Interviewer: The target is the polymerase beta nucleotidyltransferase domain-containing protein from Nitrosomonas marina.

Target sequence: MTSQLTAITNEVRARLPDLLALYLFDTHAADNEALSPGNIELAVLMDRNMDTVELSNLKQCLGNRFGREIVVVDLRSVGIVLQYRIITTGRRIWTRDAQAAIYESIILSEKSEFNMLRQDLLTGIEWKNSVYGR

Starting minibinder: DEEKKEALALILKVLEDVEDIAIKAREYSKNEPAQKKLKSYAKAFYRALRDLLKSPKPDSSDVKEFISDFPSAYLPSENSDYFLPLAKKIKKR

Predicted starting complex, target first:
Amino acid sequence: MTSQLTAITNEVRARLPDLLALYLFDTHAADNEALSPGNIELAVLMDRNMDTVELSNLKQCLGNRFGREIVVVDLRSVGIVLQYRIITTGRRIWTRDAQAAIYESIILSEKSEFNMLRQDLLTGIEWKNSVYGR
Amino acid sequence: DEEKKEALALILKVLEDVEDIAIKAREYSKNEPAQKKLKSYAKAFYRALRDLLKSPKPDSSDVKEFISDFPSAYLPSENSDYFLPLAKKIKKR
């Protein structure tokens, strides 16, 4: 298990020399009873957004090399909900230097502030009872 | 009841879009003053919506009107290009 993740990490680094960090995550672990799909889900962090062709090529190469479905997302370009989930519940399996930790810290700090605003707003919504129970 | 469900779904979508744009302001612009303006605009939106929803009798039409009008009411006249992604998302709703 560790050797396969190391092999995947080495392949990603070889194909993306500008890689800042690589994350392993599970989109379903937080939503339900921790069922894992049979695929591997990776997030890459670059000092730029990846274009869709770059991302597609990486996904195909990893799938072919390792003989399984590999989901690859660009951490910088995914929506904030998935981004936050990857940072908080995922595992950073490789990092080049402190830049990824700095990026994470900025996102966590901003998300915490907006979570407080969101929580205050949602506690005042009478409509939640109507949506849930009626 | 269907109108309340629709309004709540709109609120949740708009909050997610506003949050996404504000937190990722550095991805949309390298202009630091514009990044700060985007974040301030997003926080103002949250607070104004919170205040509307804490009033005694908001209804779904009040919420939809607020969401539709907020870019006009709070968007600075200059630097509108930095707010354009948010305004487009709100108008589509």

None of these binders has been made or tested; all structures and outcomes are predictions.

Do the binder mutations K4H and E19N tend to improve or spoil binding?

Designer: They are predicted to spoil it badly. In the starting binder's first helix, K4 rests against target W127, while E19 forms a salt bridge with target K111 and touches F114. The variant cannot be placed reliably, so its contacts are unknown.

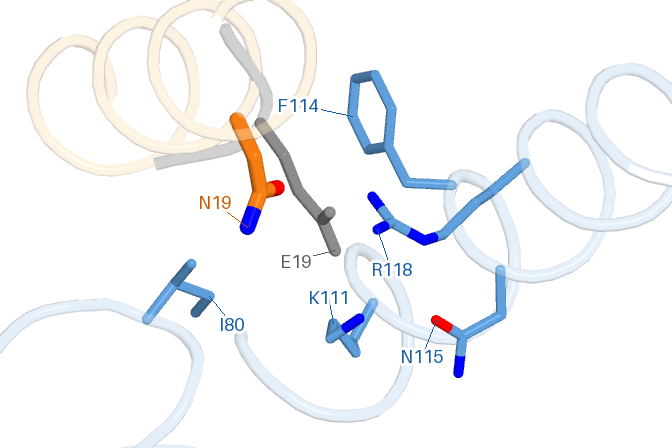
E19N overlaid on the earlier pose near target K111, F114 and R118, with the old side chain gray, the new one orange and target residues blue. The close-ups each come from a single predicted structure, whose polar contacts are dashed; the text counts only contacts that most of the models share.

Interviewer: I'm deciding whether to order K4T with E19R. Does it bind better or worse than the start?

Designer: Far worse in the prediction, with no dependable binding mode. Arginine would put a positive charge where glutamate pairs with target K111. Repulsion is plausible, though K4T may contribute too.

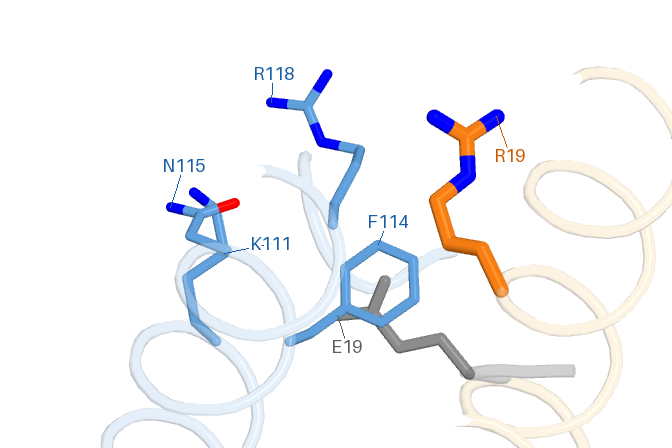
E19R with target K111, F114 and R118.

Interviewer: Does E19Q with Y46L hurt binding?

Designer: Yes, predicted binding drops. Glutamine keeps glutamate's size without its charge, and leucine removes a ring in the binder's second helix that lies against target F114, L117 and R118. Either loss could matter, but the variant's placement is uncertain.

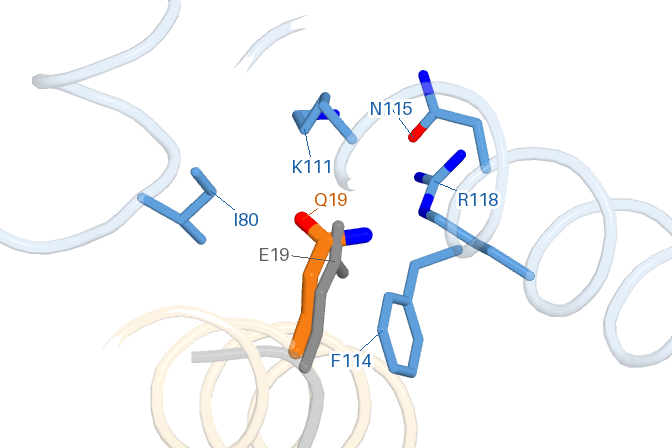
E19Q with target K111, F114 and R118.

Interviewer: How would you characterise the impact of E19Q with R50F on the bound state?

Designer: The modelled bound state is strongly destabilised, with no trustworthy pose. Binder R50, in the second helix, normally pairs with target D120 and touches L121, so this variant removes the charges behind two salt bridges.

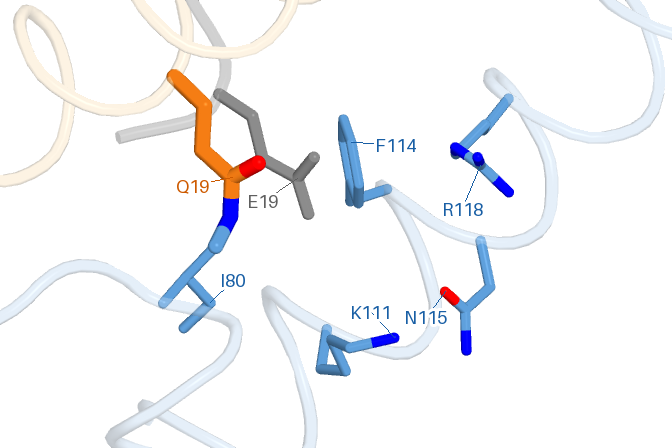
E19Q with target I80, K111 and F114.

Interviewer: Does K4Q with E16D tend to improve or spoil binding?

Designer: It improves predicted binding greatly, and both mutations enter the best design so far. In the first helix, the shorter D16 keeps contact with target V81 and adds a salt bridge to R118. Binder Q4 leaves target W127 and only grazes Y132, while binder L15 loses target L121. The new bridge is an appealing explanation, although neither mutation appears alone.

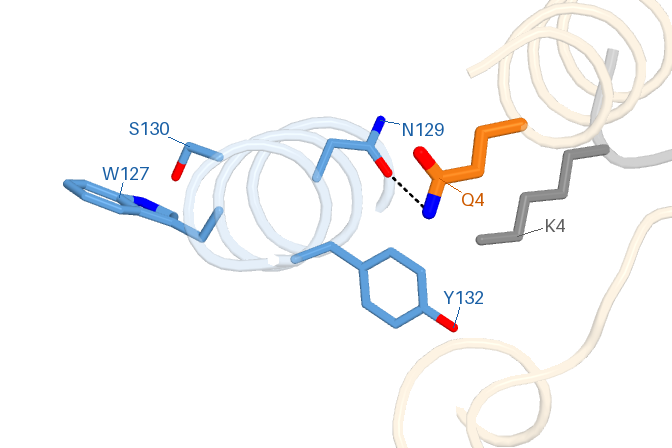
K4Q with target W127, N129 and Y132.

Interviewer: Does adding Y46R and R50Q make it bind better or worse?

Designer: Much worse, the predictions say, and no reliable pose emerges. The binder gives up its aromatic ring beside target F114 and L117, and the charge that pairs with target D120. An arginine might also sit poorly near target R118.

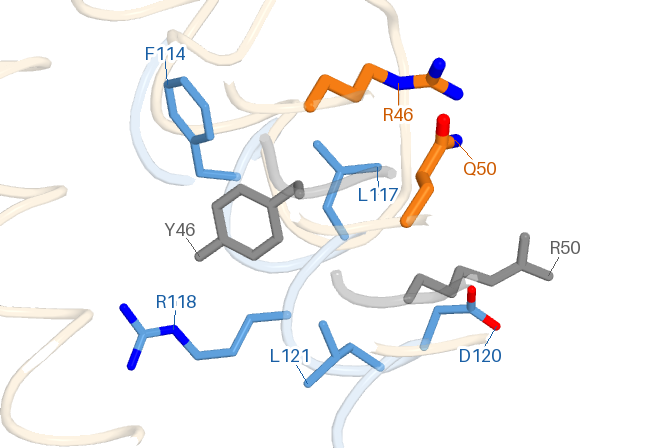
Y46R and R50Q overlaid on the earlier pose near target F114, L117, R118 and D120.

Interviewer: Do D1S and L15I hurt binding?

Designer: Yes, they are predicted to. Binder position 1, in a loop, has no lasting target contact either way. In the first helix, L15 touches target R118, whereas I15 meets L121. That swap doesn't clearly explain the drop, though isoleucine's branching near the backbone generally suits helices less well.

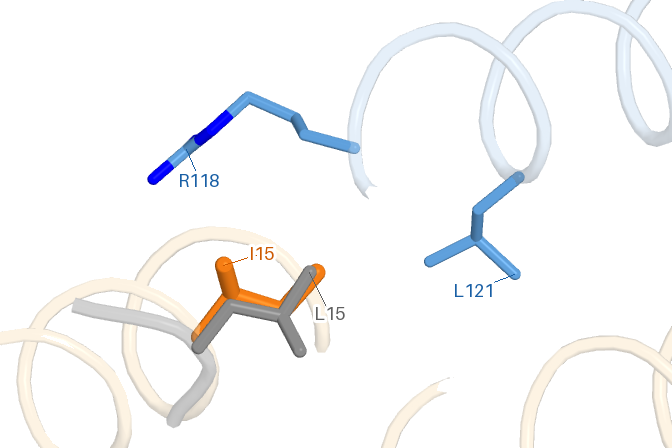
L15I with target R118 and L121.

Interviewer: What do L15A and D20E do to the bound state?

Designer: They destabilise it sharply in the model. A15 no longer reaches the target. Binder D20, also in the first helix, nestles against target I80 and hydrogen-bonds to its backbone, while E20 only skims G79 and I80. The charge is unchanged, so this site may depend on side-chain length.

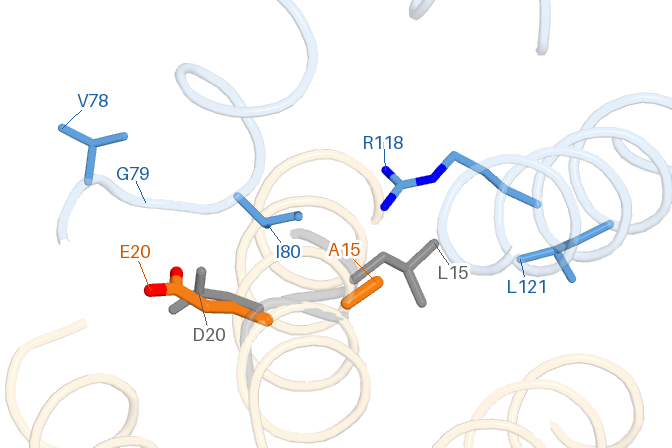
D20E and L15A with target G79, I80, R118 and L121.

Interviewer: Do E27L and Y82F tend to improve or spoil binding?

Designer: They improve predicted binding, and both are carried forward. In the first helix, E27 has a salt bridge to target R76 and a hydrogen bond to Y103. L27 trades those for nonpolar contact with target Y103, I106 and I107, a patch that appears to suit leucine. Binder R26 also gains a salt bridge to target E110. Position 82, in the binder's fourth helix, makes no stable target contact before or after, but an indirect effect remains possible.

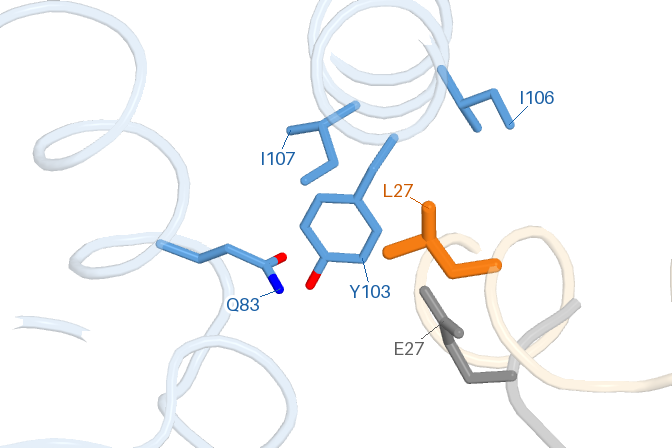
E27L near target Y103, I106 and I107, with the old binder overlaid on the new pose.

Interviewer: Is Y28N with K39H better or worse than the best design so far?

Designer: Worse; expected binding drops. Y28, in the first helix, lies against target R76 and Y103, hydrogen-bonding to both and to Q83. The smaller N28 reaches only R76. In the second helix, K39 forms salt bridges with target E110 and E113, whereas the mostly neutral H39 touches and hydrogen-bonds to E110 alone. Both losses could contribute.

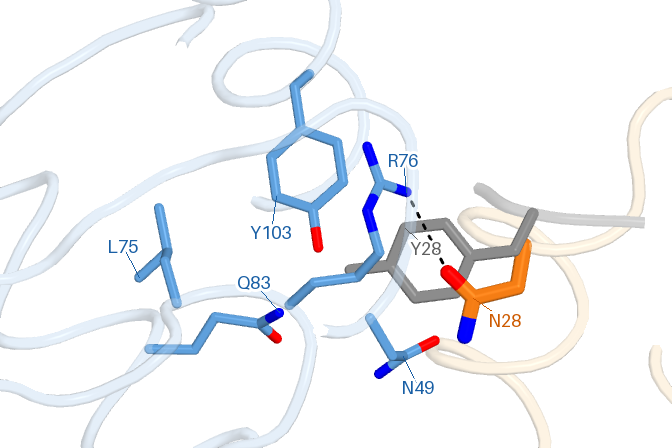
Y28N with target R76, Q83 and Y103.

Interviewer: Does E19Y with D20W hurt binding?

Designer: Yes, severely, according to the prediction. Binder E19 now pairs with both K111 and R118 on the target, and binder D20 holds the backbone of target I80. Bulky, uncharged rings probably cannot fill those roles, but the variant's pose is too uncertain to tell.

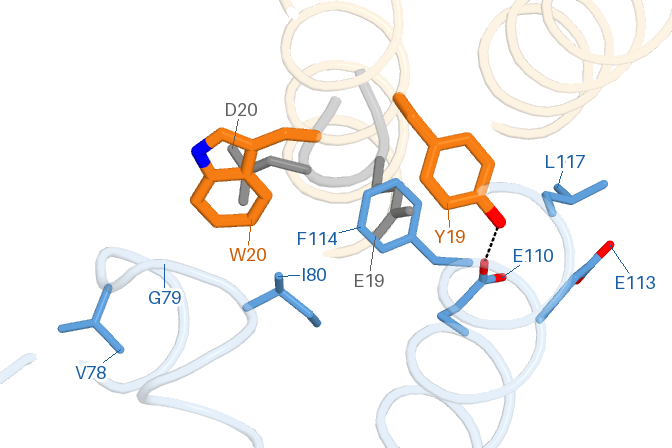
E19Y and D20W with target G79, I80, E110 and F114.

Interviewer: How do D16E and K24L affect the bound state?

Designer: The computed bound state is greatly destabilised. E16 loses the salt bridge to target R118, consistent with aspartate fitting better there. In the same helix, K24 hydrogen-bonds to the backbone of target V78; leucine's side chain cannot, and leans on I80 instead. Binder D20 also loses its bond to the target backbone.

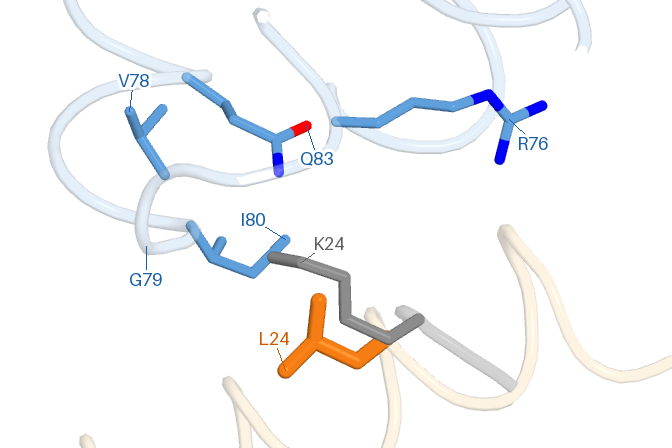
K24L with target V78, G79 and I80.

Interviewer: Would Y46F with K54H tend to improve or spoil binding?

Designer: It is predicted to improve it, giving a new best design so far. F46 still lies against target F114, L117 and R118, so the hydroxyl seems dispensable. Further along the second helix, K54 touches target G124, whereas H54 hydrogen-bonds to the backbone of target D120, L121 and T123. Binder L12 and L15 gain contact with target L122 and L121 respectively, although binder R50 loses its salt bridge. The credit belongs to the pair.

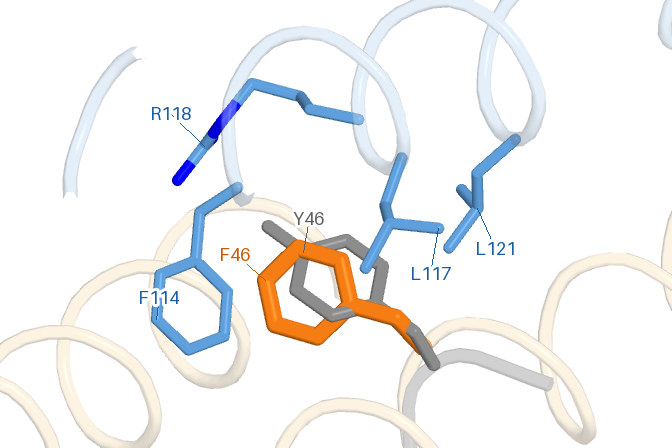
Y46F with target F114, L117, R118 and L121.

Interviewer: Suppose I order L8F with K24F on top of that. Better or worse?

Designer: Worse; modelled binding falls. In the first helix, L8 only brushes target L122, while F8 settles against L122, K128 and Y132. But F24 exchanges the bond to target V78 for contact with G79 and I80, and binder D20 again loses its backbone bond. The added packing apparently fails to compensate.

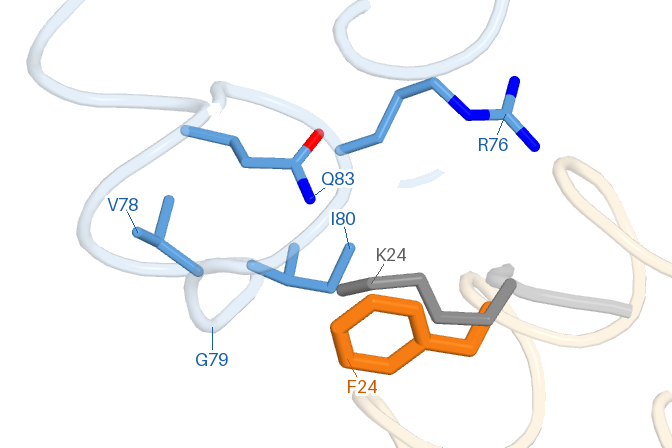
K24F with target V78, G79 and I80.

Interviewer: Do E19T and R26F hurt binding?

Designer: Yes, the predicted loss is large. Both first-helix positions keep their packing, T19 against target F114 and F26 against target I106 and E110. Their salt bridges to target K111, R118 and E110 disappear, which suggests that packing alone is insufficient on this charged stretch.

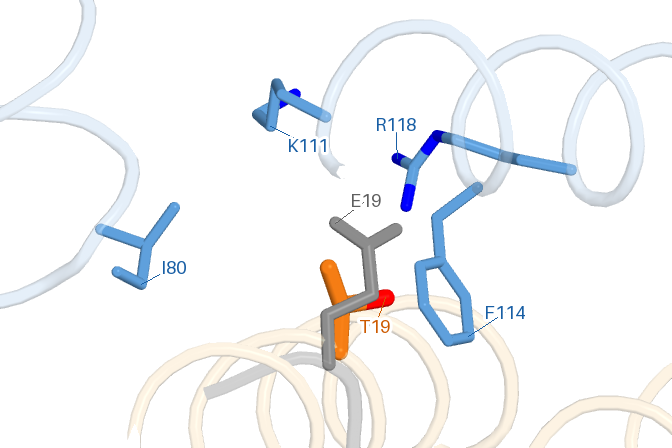
E19T with target K111, F114 and R118.

Interviewer: What is the impact of K24W with K57E on the bound state?

Designer: It is destabilised in the prediction. W24 hardly reaches target I80, and the backbone bonds from binder positions 20 and 24 vanish again. In a binder loop, K57 rests against target K128, but E57 finds no lasting partner despite its complementary charge.

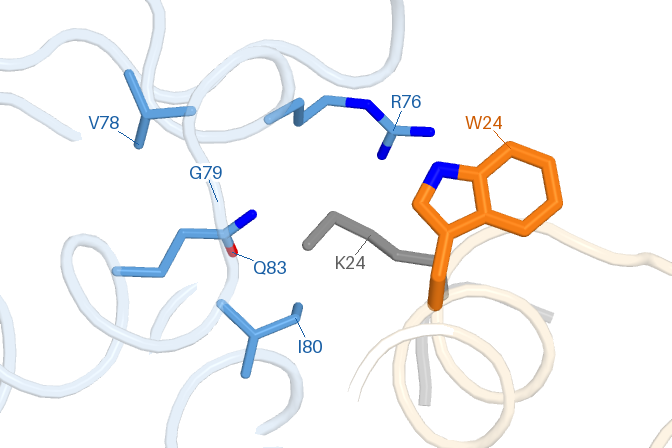
K24W with target V78, G79 and I80.

Interviewer: Do R50F and D59W tend to improve or spoil binding?

Designer: They spoil predicted binding. F50 touches target D120 and L121, just as R50 does. In the binder loop, D59 grazes target W127 and K128, while W59 sits against I125 and K128. Those contacts don't explain the decline, though binder Q4 and A7, which touch target W127 in the best design so far, both lose it.

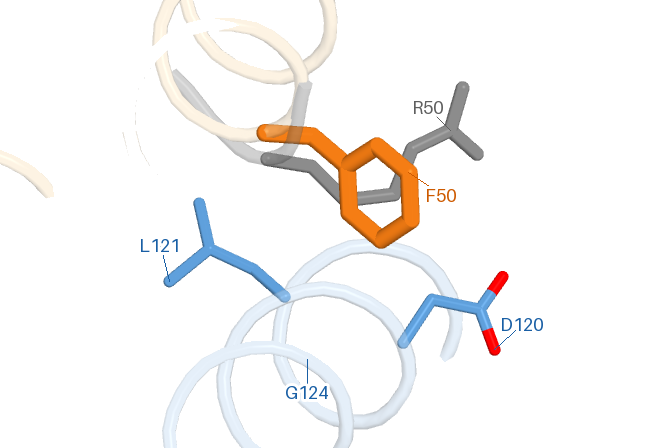
R50F with target D120, L121 and G124.

Interviewer: Does L15A with L53V bind better or worse than the best design so far?

Designer: Worse; computed binding weakens. A15 loses target L121 and scarcely meets R118. In the second helix, V53 keeps target L121 and I125 but loses W127. Both side chains shrink, probably leaving this largely hydrophobic region less well filled.

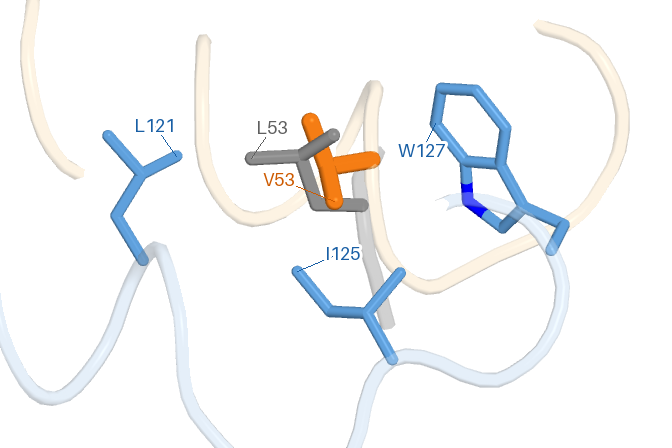
L53V with target L121, I125 and W127.

Interviewer: Which design comes out best overall?

Designer: The one carrying K4Q, E16D, E27L, Y46F, K54H and Y82F. It is predicted to bind far better than the start, with a confidently modelled interface.

Final sequence: DEEQKEALALILKVLDDVEDIAIKARLYSKNEPAQKKLKSYAKAFFRALRDLLHSPKPDSSDVKEFISDFPSAYLPSENSDFFLPLAKKIKKR

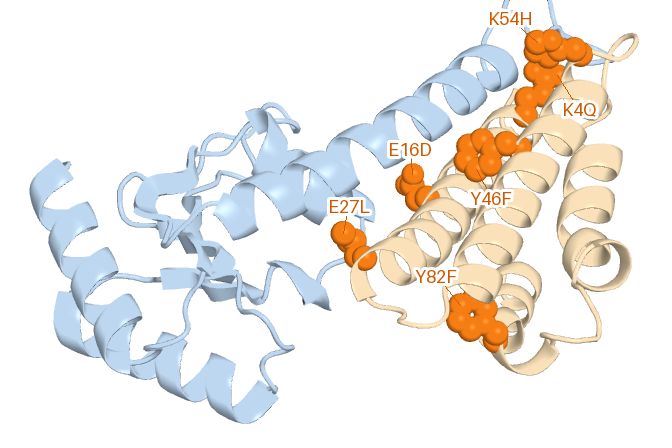
The final complex, with the target pale blue, the binder pale orange and side chains that differ from the start as orange spheres.

Interviewer: What does this target want from a binder?

Designer: The mutations come in pairs, so preferences at single positions are inferences. On the binder's first helix, the predictions favor aspartate at 16 for target R118 and glutamate at 19 for target K111 and R118. They also favor binder D20 and K24 for hydrogen bonds to the target backbone at I80 and V78. Positive side chains at binder 26 and 39 suit the acidic patch of target E110 and E113, and histidine at 54 suits the target backbone around L121.

For packing, they favor binder L27 and Y28 around target Y103, an aromatic ring at 46 joining binder A22 and I23 against target F114, and leucines at 15 and 53 beside target L121.

They disfavor removing the charge at binder 19, lengthening the acids at 16 or 20, putting a hydrophobic residue at 24, or shrinking 15, 28 or 53. Nonpolar side chains appear useful where they meet a nonpolar patch, and costly where they displace hydrogen bonds to the target's backbone.